Our target is an RNA polymerase sigma-70 factor from an unclassified Alistipes, possibly just one domain of it. Sigma factors direct bacterial RNA polymerase to promoters. The site is a largely helical surface with a few adjoining loops, and the binder is a nanobody, numbered sequentially along its chain.

The target reads: MPTTRPVVERGSSFEELYTKYRAGFVSVALRYVQNRMVAEDIVSDCFVSYWENRSGTVVENIPAYVLRSVRNRCLDWLRSQINHAQAHSAIQSVEERLMRQNIATLKANMPSTIFMAEVSEIIRRELARMPERTRKVFIAHRFQDMSYAEIARLYHLSQGQVQSDIRSASRQLRAALKDYAPLVALLTLLH

The nanobody starts as: QVQLVETGGGLVQAGGSLRLSCAASGSTSSIFAMGWFRQAPGKEREFVATIRRSGGNTYYADSVKGRFTISRDNGKNMVYLQMHSLKPEDTAIYYCAAITVRVGGGFSLEFYWGQGTQVTVSS

Predicted complex (target, then binder):
Amino acid sequence: MPTTRPVVERGSSFEELYTKYRAGFVSVALRYVQNRMVAEDIVSDCFVSYWENRSGTVVENIPAYVLRSVRNRCLDWLRSQINHAQAHSAIQSVEERLMRQNIATLKANMPSTIFMAEVSEIIRRELARMPERTRKVFIAHRFQDMSYAEIARLYHLSQGQVQSDIRSASRQLRAALKDYAPLVALLTLLH
Amino acid sequence: QVQLVETGGGLVQAGGSLRLSCAASGSTSSIFAMGWFRQAPGKEREFVATIRRSGGNTYYADSVKGRFTISRDNGKNMVYLQMHSLKPEDTAIYYCAAITVRVGGGFSLEFYWGQGTQVTVSS
Repeated sequence: MPTTRPVVERGSSFEELYTKYRAGFVSVALRYVQNRMVAEDIVSDCFVSYWENRSGTVVENIPAYVLRSVRNRCLDWLRSQINHAQAHSAIQSVEERLMRQNIATLKANMPSTIFMAEVSEIIRRELARMPERTRKVFIAHRFQDMSYAEIARLYHLSQGQVQSDIRSASRQLRAALKDYAPLVALLTLLH
Repeated sequence: QVQLVETGGGLVQAGGSLRLSCAASGSTSSIFAMGWFRQAPGKEREFVATIRRSGGNTYYADSVKGRFTISRDNGKNMVYLQMHSLKPEDTAIYYCAAITVRVGGGFSLEFYWGQGTQVTVSS
């Protein structure tokens, strides 16, 4: 479900949510922290944290929210391991490289179903942050299949200005979506 | 709202071929693109191929380039995945996906999934 209504369904018990997703989220976490106890603790902490703070947070896609928390905690843990190793010597650079590989793997292999809704939200937010002209030009070109010449005529711009706006918007979106590269390929937005 | 129904899955020998179909219904005029993802047991759902509604631009995952072809039927909101030279590694549930875009009144982009169809490639 890429988009859900803002109503958080309270008929779904915390136990049902936890039981349905716990094992999958532990599997994701384990692939990157490579320590079952750490992976299980991270996942459990993320579910508990969500539950304890649920009244102060509006969440449209609860599994995606929790998995994003799991990902962030995995990344924080890996960064902590890397920073500690860097405080010693260059001999620890092998361990540092392995921790970076785990971070890259986590970013590259995130579950696509849950993160489709997150990708949609990131795109919406980044488009809203663009200057109005840049947003309109990018949408016209990438979502409405207008040529540079057609856009230039529509908005009374030079084709160079249109090209500049497309490049700027694409750069901004690539930065915001760098952690979701496999999912971005579905959209064909940046090619 | 968009509904997607996949058909055409089944069991096939390595080196064989299958053709998957996906029918879209509902609010189909806002569909920007349709495509296919797949999920093998114990693995994450991965991108396979996509086709734009307008212009017909296509993209493929590297693992399927040259073997799979995505196409559409302009009049029927149908998308097809023709699979050739199938390998055991292609064994997965194949999901149809659709992306809708609305640009008036603020941007919105929504994703829709079918229920999936099983493809099994025996060695």

Every structure and binding change here is computed by a model that judges predicted interfaces, and none is measured. Replacements are always in the binder, and the residues they touch are the target's. We compare each variant with the parent sequence, the best design so far.

We begin with serine 54 to alanine, valine 101 to isoleucine, phenylalanine 107 to tryptophan and phenylalanine 111 to tyrosine. The serine hydrogen-bonds to Asp145, the valine meets Phe143, and the phenylalanines cover hydrophobic patches around Ile123 and Met116. This variant is expected to be a much weaker binder. No reliable pose emerges, though three enlarged side chains may crowd the interface.

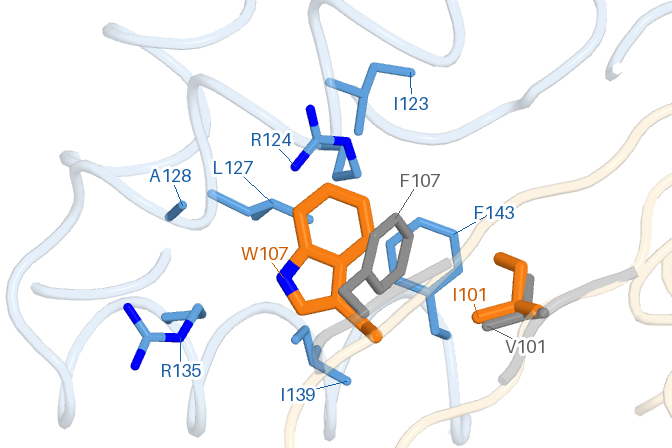
Phenylalanine 107 to tryptophan and valine 101 to isoleucine, overlaid on the parent pose near Ile123 and Phe143, with old side chains gray, new ones orange and the target blue. Only one of the repeated predictions is pictured each time, with dashes for its possible hydrogen bonds; the description keeps to bonds found in a majority of the models.

Next come phenylalanine 32 to asparagine, tyrosine 59 to proline and phenylalanine 107 to arginine. Both phenylalanines touch Phe143, and the tyrosine rests on Thr188. The variant underperforms badly in silico. Its placement is uncertain, plausibly because polar groups replace two rings on a nonpolar surface.

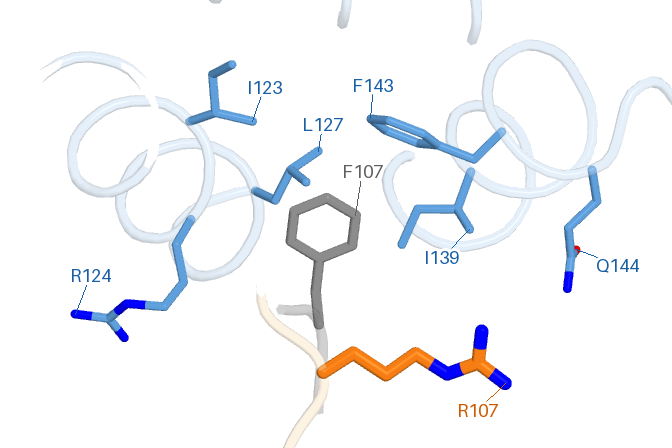
Phenylalanine 107 to arginine, overlaid near Ile123, Leu127 and Phe143.

Now take arginine 52 to tyrosine with leucine 109 to asparagine. The arginine binds Asp145, Thr188 and the Arg142 backbone, while the leucine lies against Ser120 and Phe143. We expect a far weaker binder. The model finds no convincing pose, and losing the charge that pairs with Asp145 may contribute.

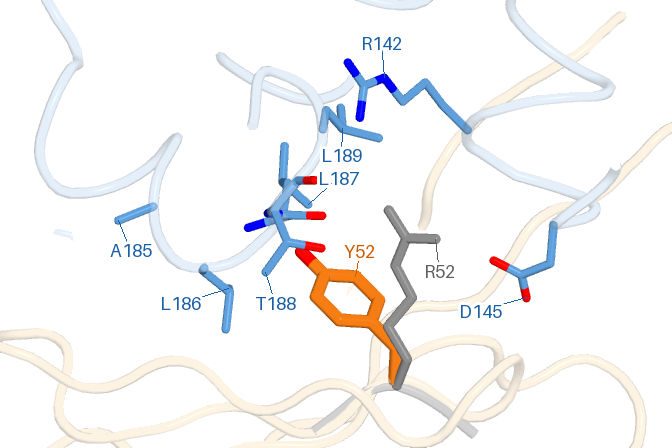
Arginine 52 to tyrosine, overlaid near Arg142, Asp145 and Thr188.

Another variant combines tyrosine 59 to proline, leucine 109 to isoleucine and phenylalanine 111 to glutamate. The original residues touch Thr188, Ser120 and Met116 respectively, with the phenylalanine also reaching Leu186 and Leu187. It underperforms in silico. The pose is unresolved, but burying a carboxylate among those hydrophobic residues would probably be costly.

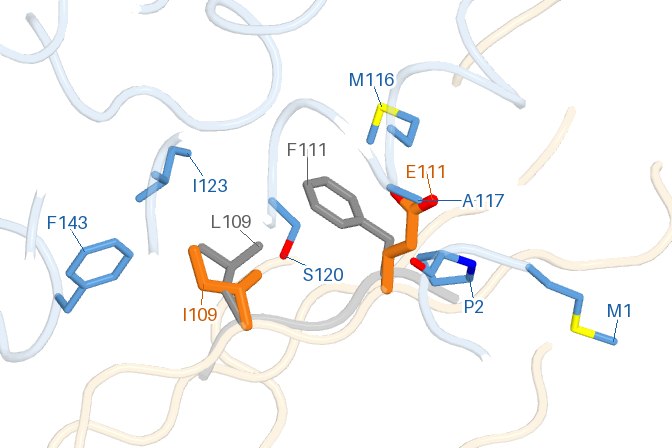
Phenylalanine 111 to glutamate and leucine 109 to isoleucine, overlaid near Met116 and Ser120.

Consider serine 54 to alanine, valine 101 to threonine and phenylalanine 107 to tyrosine, at the contacts with Asp145, Phe143 and Leu127. A much weaker binder is expected. Without a dependable pose, we can only note that one hydrogen-bonding group disappears while two hydroxyls enter nonpolar contacts.

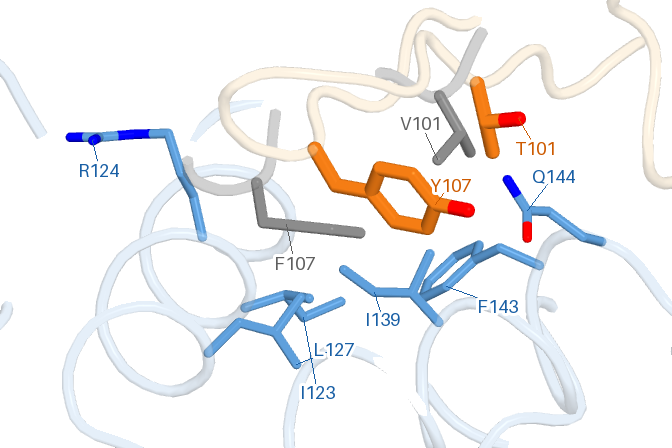
Phenylalanine 107 to tyrosine and valine 101 to threonine, near Leu127 and Phe143.

Then we try phenylalanine 32 to glycine, serine 54 to threonine, valine 103 to alanine and phenylalanine 111 to valine. These positions meet Phe143, Asp145, Ile139 and Met116, in that order. In silico, the combination underperforms. It has no settled pose, perhaps because three shrunken side chains leave too little hydrophobic contact.

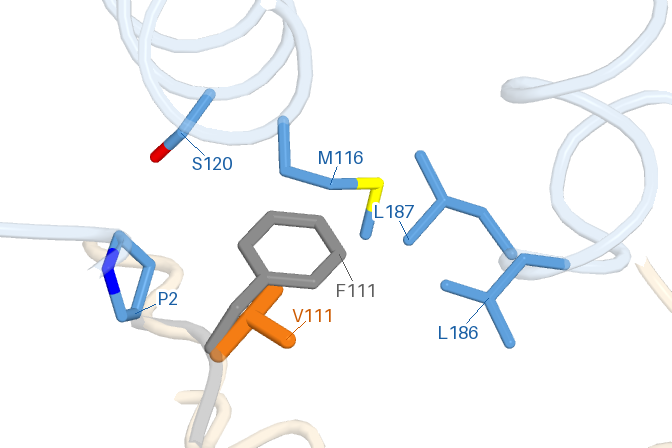
Phenylalanine 111 to valine, overlaid near Met116, Leu186 and Leu187.

Next are arginine 52 to lysine, glycine 55 to threonine and valine 103 to threonine. The arginine pairs with Asp145, the glycine has no regular partner, and the valine touches Ile139. This variant outperforms the parent sequence in silico, and all three replacements carry forward. The lysine gives up Thr188 but keeps the salt bridge and the bond to the Arg142 backbone, while the binder's Thr55 grazes Asp145. Its Thr103, shaped much like valine, keeps Ile139 and adds a hydrogen bond to Gln144, a plausible source of the gain.

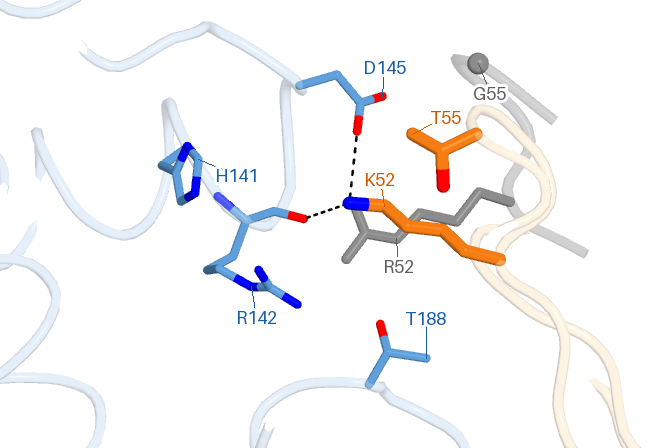
Arginine 52 to lysine and glycine 55 to threonine, near Arg142 and Asp145.

On that background we make phenylalanine 32 to glutamine, threonine 50 to methionine and leucine 109 to tryptophan. The phenylalanine touches Phe143, the threonine bonds to the Leu186 backbone, and the leucine meets Ser120 and Leu187. The result is expected to be a far weaker binder. No trustworthy pose appears; methionine lacks the hydroxyl for that bond, and tryptophan may be too bulky.

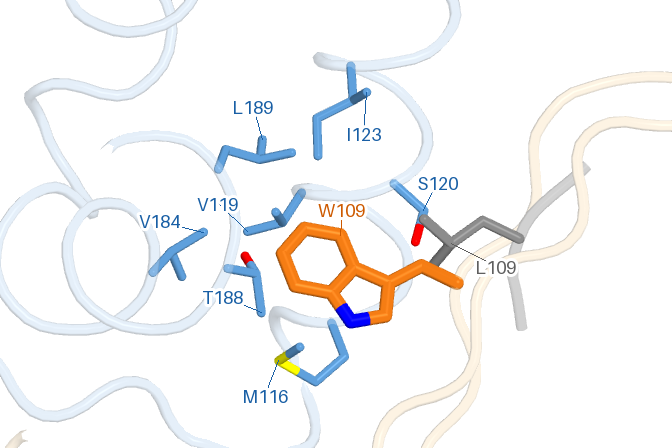
Leucine 109 to tryptophan, near Met116, Ser120 and Ile123.

Now come phenylalanine 32 to arginine, alanine 33 to leucine, threonine 103 to leucine and phenylalanine 107 to leucine. Both rings contact Phe143, the alanine brushes Leu186, and the threonine bonds to Gln144. This set underperforms severely in silico. The model cannot place it confidently, possibly because two aromatic contacts and a hydrogen bond go at once.

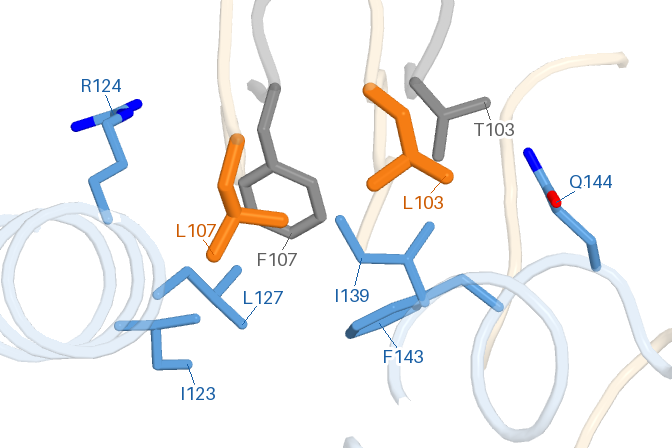
Phenylalanine 107 to leucine and threonine 103 to leucine, overlaid near Ile139, Phe143 and Gln144.

We turn to phenylalanine 32 to tryptophan and glycine 106 to glutamate. The phenylalanine rests on Phe143, and the glycine has no lasting contact. The pair is expected to make a stronger binder, and becomes the parent sequence. Tryptophan keeps Phe143, reaches Leu187 and hydrogen-bonds to the Arg142 backbone, while glutamate forms a salt bridge with Arg124. Either could outweigh the packing lost between the binder's Leu109 and the target's Ser120.

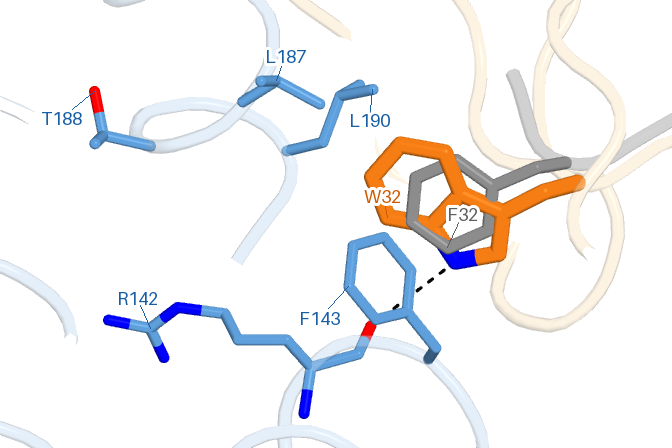
Phenylalanine 32 to tryptophan, near Arg142, Phe143 and Leu187.

Take asparagine 57 to phenylalanine with valine 101 to tryptophan. The asparagine has no steady partner, and the valine touches Phe143. This variant underperforms in silico. The new phenylalanine reaches Thr188 and His191, and the tryptophan engages Phe143 and Gln144, but the pose shifts. The Asp145 salt bridge, one bond to Arg142 and a contact with Ile139 are lost, suggesting that the added bulk displaces more useful interactions.

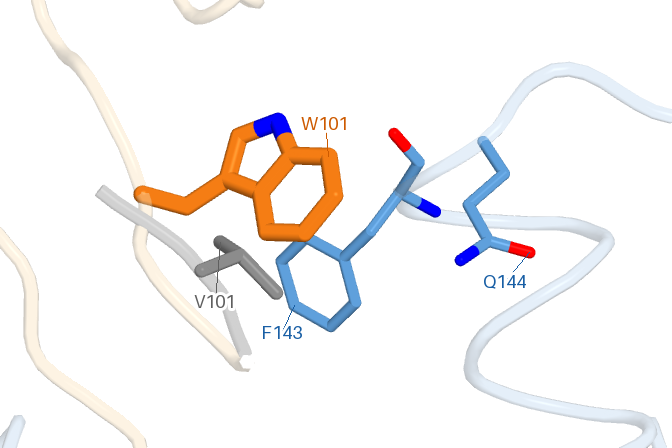
Valine 101 to tryptophan, beside Phe143 and Gln144.

Next is serine 54 to arginine with phenylalanine 107 to tyrosine. The serine bonds to Asp145, and the ring contacts Ile123, Leu127, Ile139 and Phe143. Here a much weaker binder is expected. Arginine gains a salt bridge with Asp145, but tyrosine loses Ile123 and Phe143, so its hydroxyl may fit this hydrophobic patch poorly.

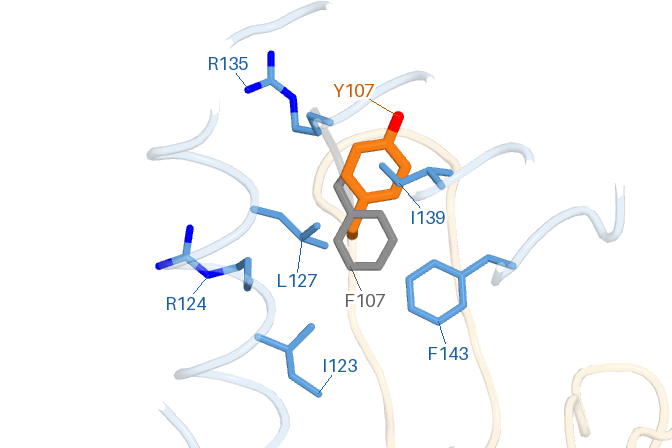
Phenylalanine 107 to tyrosine, near Ile123, Leu127, Ile139 and Phe143.

We then combine serine 30 to asparagine, tryptophan 32 to phenylalanine and isoleucine 99 to valine. The serine has no stable contact, the tryptophan engages Arg142, Phe143 and Leu187, and the isoleucine touches Leu186. In silico it performs about the same, so the parent sequence stays. The asparagine finds no partner, and phenylalanine loses the Arg142 bond. In possible compensation, valine also reaches Leu187, and the binder's Glu44 engages the target's Arg31 and Tyr32.

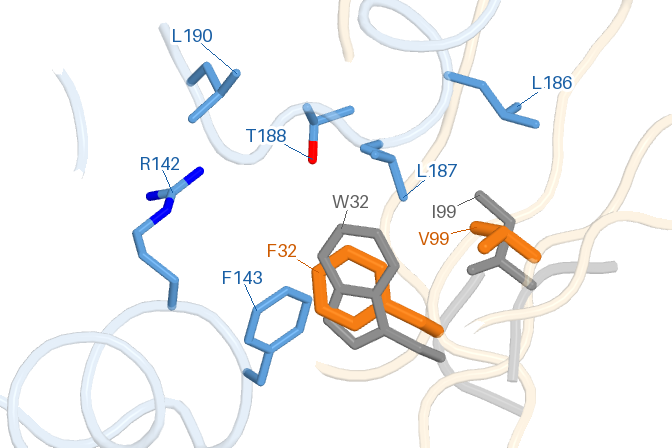
Tryptophan 32 to phenylalanine and isoleucine 99 to valine, near Phe143, Leu186 and Leu187.

Tryptophan 32 to phenylalanine and isoleucine 99 to valine return, now with isoleucine 31 to leucine and leucine 109 to serine. Position 31 has no steady contact, while the leucine at 109 touches Ile123 and Phe143 and bonds to Ser120 through its backbone. This variant outperforms the parent sequence in silico, and all four replacements are kept. Serine trades that packing for a second hydrogen bond to Ser120, and the binder's Phe37 gains the target's Pro182. Since the shared replacements gave no net gain before and position 31 still lacks a partner, serine is the likeliest contributor, though it is not tested alone.

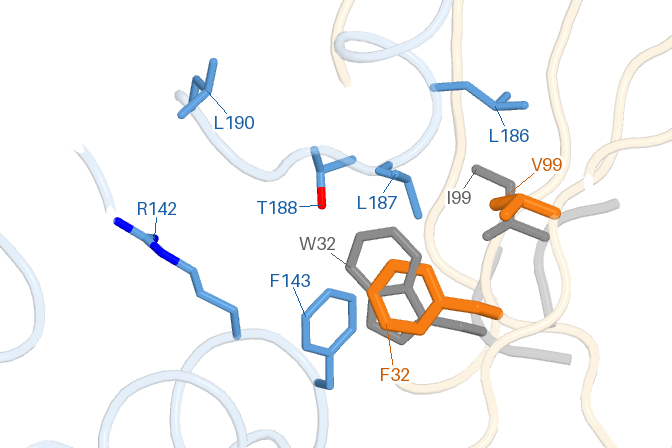
Tryptophan 32 to phenylalanine and isoleucine 99 to valine, near Arg142, Phe143 and Leu187.

Now consider glycine 35 to aspartate and tyrosine 112 to histidine, where the old residues only skim Leu186 and Met116. The variant is expected to be a far weaker binder. No credible pose results, and a charge beside Leu186, with little room for it, is one possible cause.

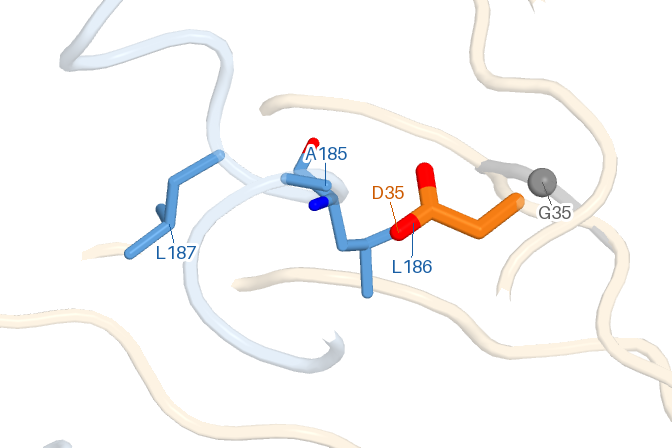
Glycine 35 to aspartate, overlaid near Ala185, Leu186 and Leu187.

Next come threonine 55 to serine, tyrosine 59 to arginine and valine 101 to isoleucine. The threonine grazes Asp145, the tyrosine lies on His191, and the valine meets Phe143. It underperforms by a wide margin in silico. Serine and isoleucine keep those contacts, while arginine moves to Ala185. The binder's Phe37 loses Pro182 and its Phe111 loses Val119 and Leu183, so looser hydrophobic packing may be responsible.

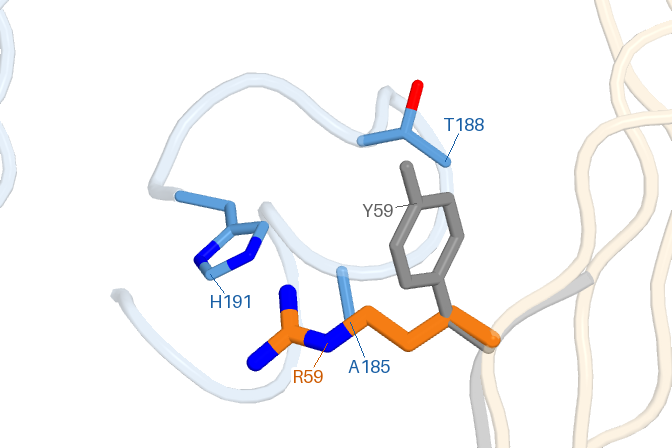
Tyrosine 59 to arginine, near Ala185, Thr188 and His191.

We pair phenylalanine 107 to leucine with tyrosine 112 to glutamate. The phenylalanine covers Ile123, Leu127 and Phe143, and the tyrosine lightly touches Met116. Again we expect a much weaker binder. The pose is indeterminate; leucine may underfill the ring's place, or the new charge may be unwelcome.

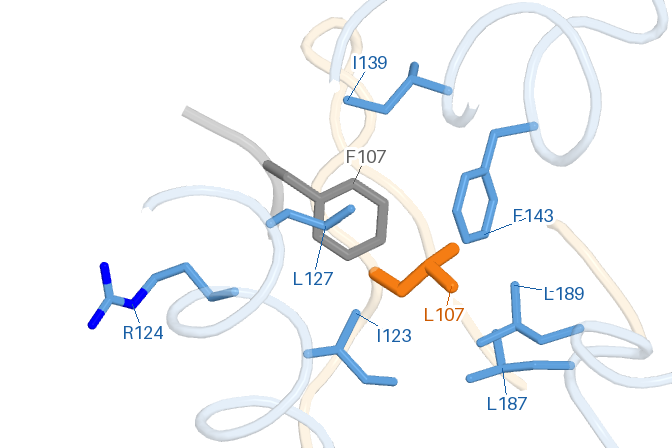
Phenylalanine 107 to leucine, overlaid near Ile123, Leu127 and Phe143.

The best design overall is therefore the variant that introduces serine at 109. It is expected to be a much stronger binder than the starting nanobody, with moderate confidence in its modelled interface.

Its sequence is: QVQLVETGGGLVQAGGSLRLSCAASGSTSSLFAMGWFRQAPGKEREFVATIKRSTGNTYYADSVKGRFTISRDNGKNMVYLQMHSLKPEDTAIYYCAAVTVRTGGEFSSEFYWGQGTQVTVSS

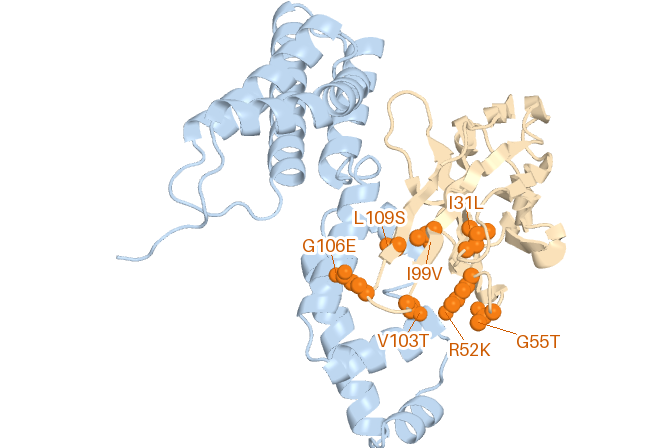
The final complex, with the target pale blue, the binder pale orange and side chains that differ from the start as orange spheres.

So what does this target want? The predictions favor a hydrophobic center, with the binder's Phe107 on the target's Ile123, Leu127 and Phe143, and its Phe111 on Met116, Leu186 and Leu187. Every variant replacing either ring fares worse, although always alongside other replacements. They also favor an aromatic residue at binder position 32, compact valines at 99 and 101, and the framework's Phe37 against the target's Leu183 and Leu186.

Around that center, the predictions favor matched polar partners: the binder's Lys52 and Ser54 for Asp145, Thr50 for the Leu186 backbone, Thr103 for Gln144, Glu106 for Arg124, Ser109 for Ser120, and Glu44 for Arg31. They argue against charges or hydroxyls in the hydrophobic patches, smaller side chains in place of the central rings, and extra bulk that wins new contacts by shifting the pose.